# Fitting an antibody to a charged helical surface

A surface that mixes charged and oily side chains poses a double problem: a binder must cover the hydrophobic patches without leaving nearby charges short of partners. The largely helical site studied here, on a Vitreoscilla lysozyme inhibitor LprI-like N-terminal domain-containing protein, is such a surface.

Target sequence: MKFTSVWFIGALMTISAVAYTQPTYDPECYAKAQYAQDAQRCNQIRHQHFDRILNQSYQALLKKQSKTGQKSLRQIQRAWLQERDDVCHELVAKAVVSAGQIGDACFADWTEERALTMRVWLQKNKRF

Starting antibody Fv: VH: EVQLQQSGAELVKPGASVKLSCTASGFDFDIHFAHWVKQRPEQGLEWIGRIIPGYGYTKYDPKFQGKATITADTSSNSAYLQLSSLTSEDTAVYYCSRSKPRRGLDYWGQGTLVTVSA VL: DIQMTQSPSSLSASLGGKVTITCKASQDIYSFLAWYQHKPGKGPRLLIHYASRLQPGIPSRFSGSGSGRDYSFSISNLEPEDIATYYCLQLWSLPTFGGGTKLEIK

All structures were modelled, and every statement about binding is a prediction drawn from the computed interface, not a measurement. Antibody residues are marked HC (heavy chain) or LC (light chain) and numbered sequentially along each chain. Unmarked residues belong to the target.

In the starting model, CDR-H3 faced the acidic D109 and E113. The other HC loops lay along L116 and V120, while LC aromatics covered V87, L91, I102 and A105.

## 1. HC Y55T, LC Y30E and LC Y50F

This mutant was predicted to bind far more weakly than the starting design. HC Y55 had rested against L116 and hydrogen-bonded to R119, LC Y30 had covered S98, Q101 and I102, and LC Y50 had hydrogen-bonded to W110. The substitutions removed two rings and a hydroxyl, but with no reliable pose, their effects could not be separated.

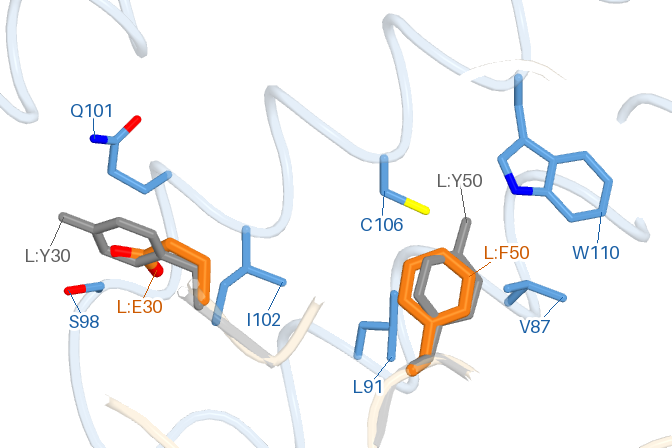
LC Y30E and Y50F, laid onto the earlier pose near target I102, L91 and W110, with old side chains gray, new ones orange and target residues blue. Dashes in these pictures mark polar contacts in a single prediction; the text follows the consensus of the predictions, so the two can differ.

## 2. HC R102W

The modelled interaction got much weaker. This CDR-H3 arginine had formed a salt bridge with D109, despite lying near the like-charged R46. Tryptophan is bulky and neutral, and may have suited that polar spot poorly, though its placement was uncertain.

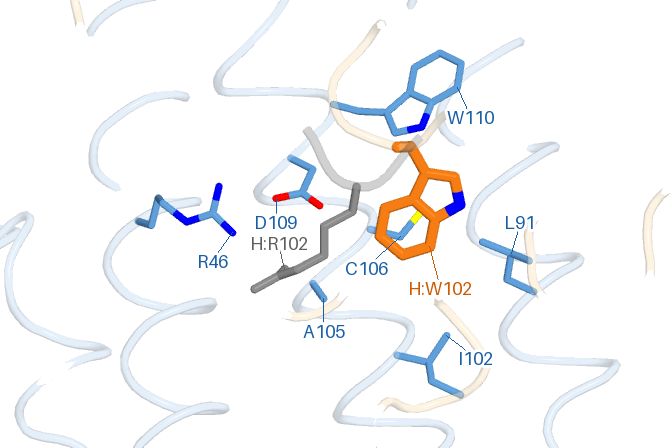
HC R102W with target R46, A105, D109 and W110.

## 3. HC P101V, HC R103N and LC Y50F

These substitutions ranked far lower and gave no trustworthy pose. In CDR-H3, HC P101 had touched D109 and E113, while HC R103 had leaned on W110 and paired with E113. Lost loop rigidity, lost charge or the missing LC Y50 hydroxyl could each have contributed.

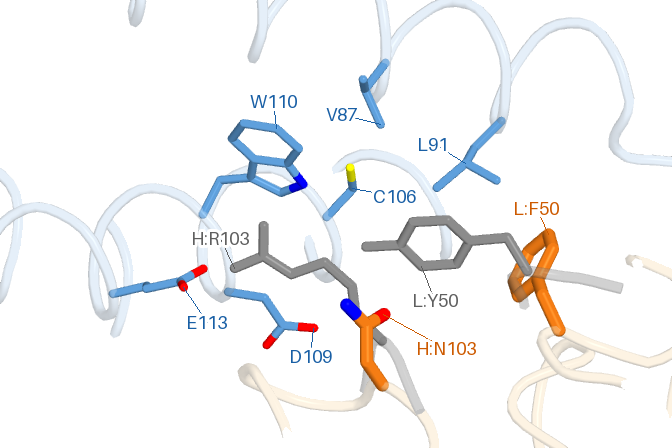
LC Y50F and HC R103N with target V87, L91, W110 and E113.

## 4. HC R102H

Histidine here was predicted to weaken binding greatly, and the pose was again uncertain. Shorter than arginine and mostly neutral, it would be a poor replacement in the D109 salt bridge. Like tryptophan, it may also have been an awkward ring to accommodate.

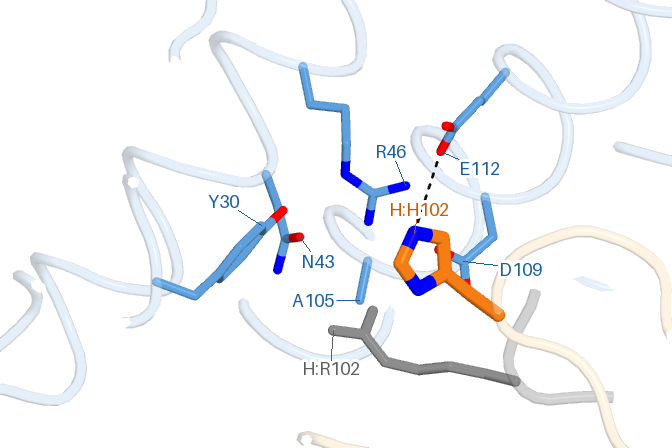
HC R102H with target N43, R46, D109 and E112.

## 5. HC Y55I, HC R103Q and LC D28H

The mutant ranked far below the starting design. Isoleucine could not reproduce the HC Y55 hydrogen bond to R119, nor glutamine the HC R103 salt bridge to E113. LC D28, in CDR-L1, had only grazed S98. No dependable pose emerged to show which change mattered.

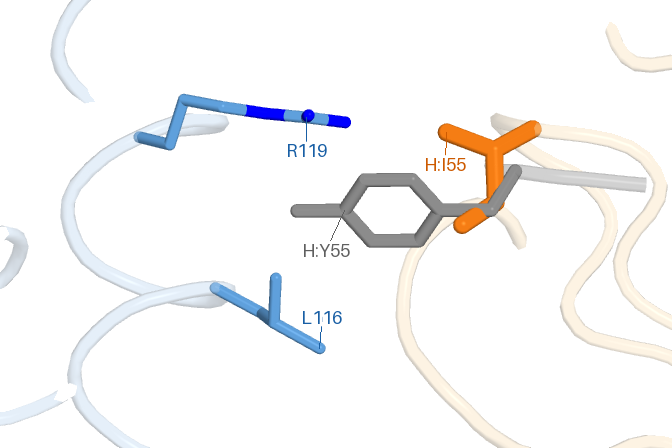
HC Y55I, laid onto the earlier pose, with target L116 and R119.

## 6. HC Y55F, HC R103K and LC Y30N

Predicted binding was much weaker, with no settled pose. Phenylalanine kept the ring that had met L116, and lysine kept the charge that had met E113, but asparagine offered I102 little hydrophobic surface. Either that loss or the finer chemistry of the two conservative swaps might have been responsible.

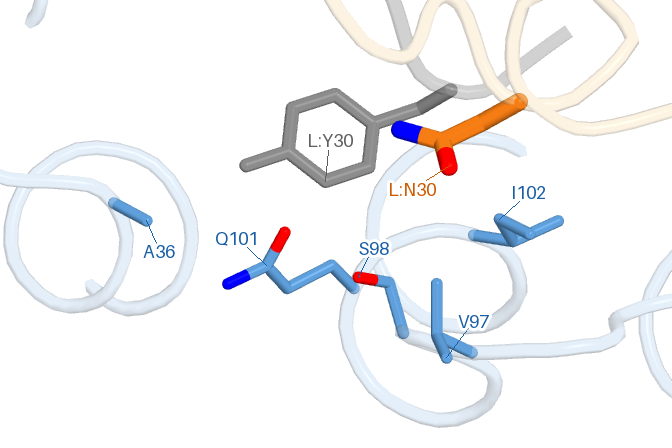
LC Y30N with target S98, Q101 and I102.

## 7. HC Y55D, HC P101E and HC R102K

The modelled interaction became far weaker, and the antibody shifted. HC D55 gave up L116 and R119, merely brushing V120 and Q123. HC E101 hydrogen-bonded to W80 and made a backbone hydrogen bond with E113, but brought its negative charge close to that glutamate. HC K102 touched D109 without the former salt bridge, and HC R103 traded E113 for E83.

Charge repulsion and lost aromatic contact plausibly outweighed the gains. The starting design remained the best design so far.

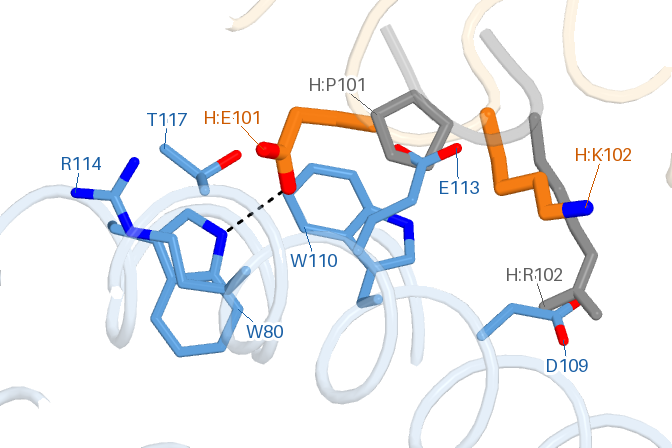
HC R102K and P101E, with the old binder laid onto the new pose, near target W80, D109 and E113.

## 8. HC P101K

This mutant was predicted to bind more tightly. Proline had touched D109 and E113 without offering a charge. Lysine kept the D109 contact and formed a salt bridge with E112, although it also approached R46. A cation probably suited this acidic stretch well enough to offset that repulsion. HC P101K was carried forward.

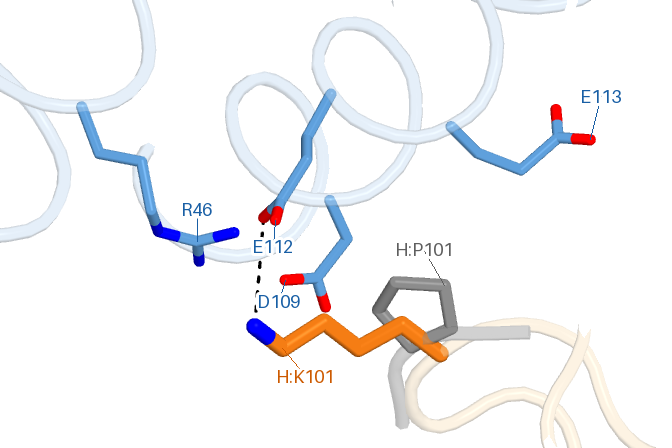
HC P101K with target R46, D109, E112 and E113.

## 9. HC I52F, HC R102S and LC L94P

Together these were predicted to strengthen binding, and the mutant became the best design so far. In CDR-H2, HC I52 had made no lasting contact, whereas phenylalanine reached L116, T117 and V120. HC S102 gave up the D109 salt bridge and only skimmed the surface, but no longer held a positive charge near R46. LC position 94, in CDR-L3, stayed clear of the target.

The pose shifted, bringing HC F33 against E113 and HC Y57 against L116, while HC I31 left L116. HC K101 moved away from R46 and D109 and paired with E83, as did HC R103. Better hydrophobic coverage and less repulsion were plausible causes, but no substitution could be credited alone. Arginine at HC 102 was dispensable in this setting, perhaps because a small replacement left room to shift.

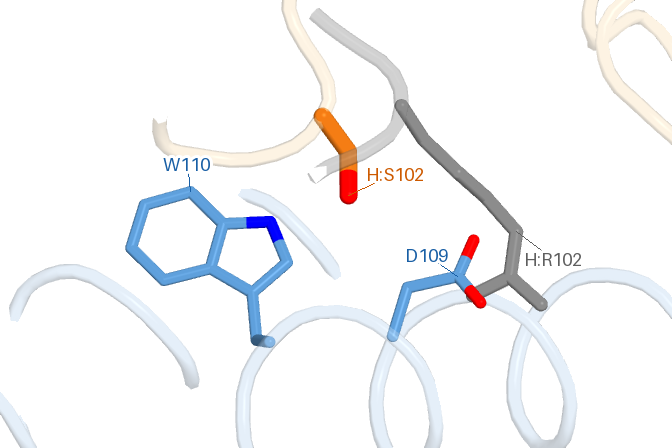
HC R102S, with the old binder laid onto the new pose, near target D109 and W110.

## 10. HC T58I

The mutant ranked about level with the best design so far. Neither threonine nor isoleucine engaged the target from this CDR-H2 position. A new contact between HC I31 and W121 brought no clear benefit, and the substitution was not kept.

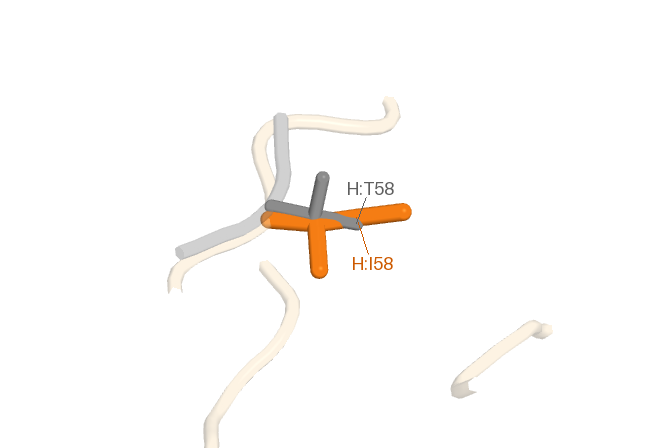
HC T58I, with no target residue close enough to be drawn.

## 11. HC D106A

Alanine was predicted to weaken binding. Neither side chain made lasting contact with the target, yet HC K100 lost its hydrogen bond to T117. The aspartate may have helped hold CDR-H3 in shape, so that removing it acted indirectly.

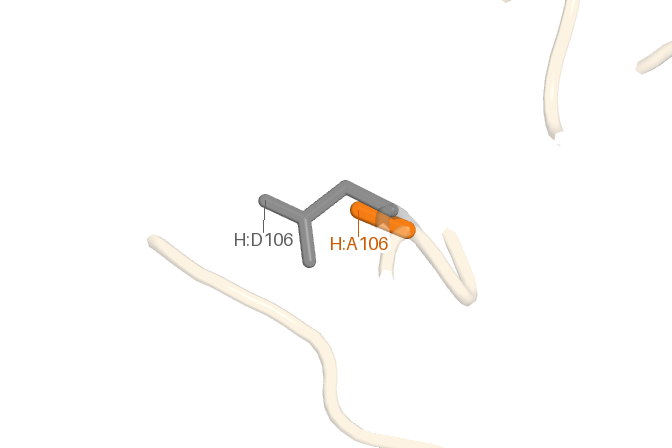
HC D106A, with no target residue near enough to be shown.

## 12. HC I31R

This CDR-H1 substitution ranked far lower. Arginine kept isoleucine's contacts with T117 and V120 and added W121, but put a charge on a largely hydrophobic patch. Elsewhere, the hydrogen bond from HC K100 to T117 and the salt bridge from HC R103 to E83 disappeared. HC R50 gained a salt bridge with E112 while approaching R46. The new contacts apparently could not repay the disruption.

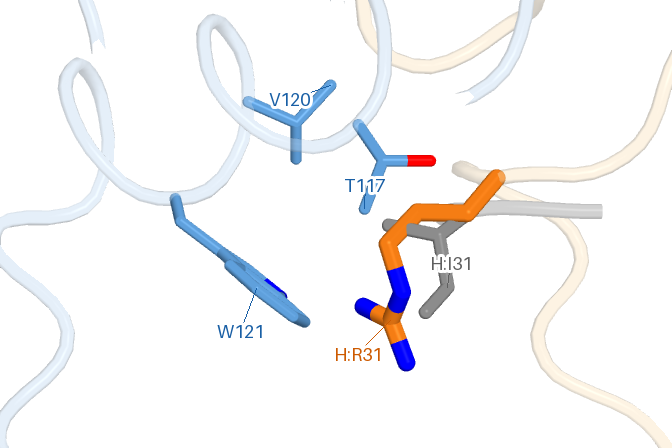
HC I31R with target T117, V120 and W121.

## 13. HC F52L

The modelled interaction got weaker. Leucine still met L116 but fell short of T117 and V120. HC F33 lost E113 and HC K100 lost its T117 hydrogen bond, although HC S102 gained one to D109. This single substitution suggested that phenylalanine's broad ring mattered beyond simply being hydrophobic.

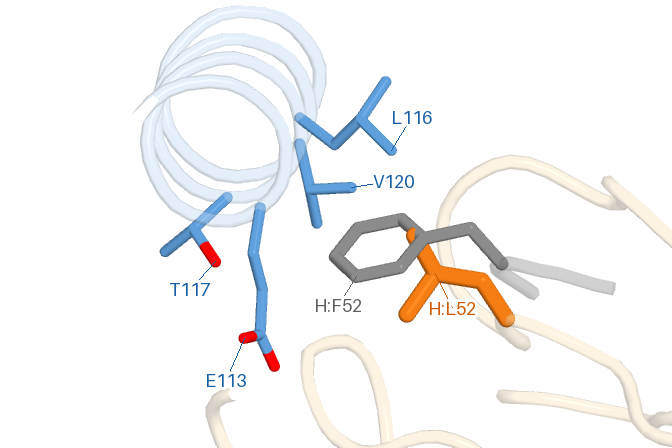
HC F52L with target E113, L116, T117 and V120.

## 14. HC D28Y

The mutant was predicted to bind more weakly. Neither residue at this CDR-H1 position touched the target consistently. HC R103 switched from E83 to D109, coming near R46, and HC K100 again lost its hydrogen bond to T117. The contacts did not explain how the substitution caused these distant changes.

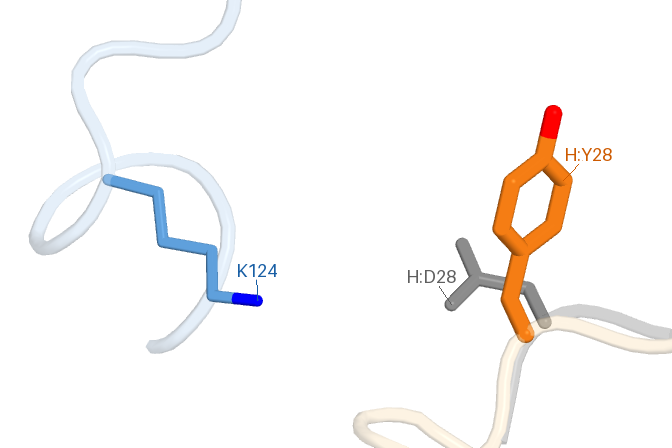
HC D28Y with target K124.

## The resulting design

The best design overall was mutant 9, carrying HC I52F, HC P101K, HC R102S and LC L94P. It ranked far above the start, with a confidently modelled interface.

Final sequence: VH: EVQLQQSGAELVKPGASVKLSCTASGFDFDIHFAHWVKQRPEQGLEWIGRIFPGYGYTKYDPKFQGKATITADTSSNSAYLQLSSLTSEDTAVYYCSRSKKSRGLDYWGQGTLVTVSA VL: DIQMTQSPSSLSASLGGKVTITCKASQDIYSFLAWYQHKPGKGPRLLIHYASRLQPGIPSRFSGSGSGRDYSFSISNLEPEDIATYYCLQLWSPPTFGGGTKLEIK

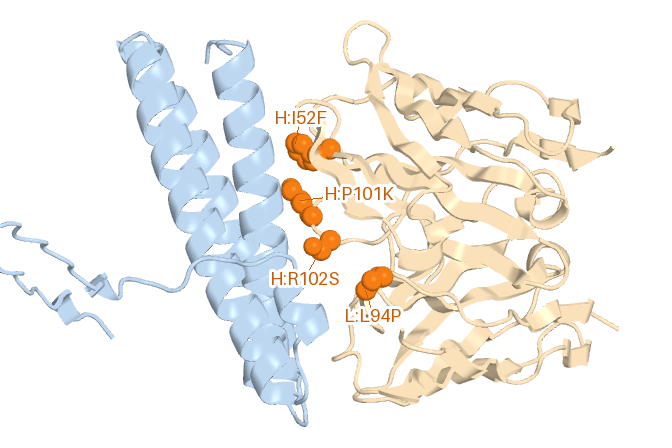
The final complex, with the target pale blue, the binder pale orange and side chains that differ from the start as orange spheres.

## What this target wants

The predictions favored hydrophobic cover over L116, T117 and V120: a broad ring at HC 52 and a compact nonpolar residue at HC 31, flanked by HC F33, Y55 and Y57.

For the acidic residues, they favored cations placed away from R46. HC K101 and R103 paired with E83, and LC R53 with E90, while a small serine sufficed at HC 102. HC K100 lay against E113 and hydrogen-bonded to T117, a bond missing from every lower-ranked mutant of the final design.

LC Y30, F32 and W92 covered the region around I102 and A105, and LC Y50 met V87, L91 and W110. Keeping HC Y55, LC Y30 and LC Y50 looked prudent, though they were only ever replaced alongside other substitutions.

The models argued against arginine at HC 31, leucine at HC 52, tryptophan or histidine at HC 102 and, less certainly, an acid at HC 101. They also favored retaining HC D28 and D106, since even residues without direct contact could affect predicted binding.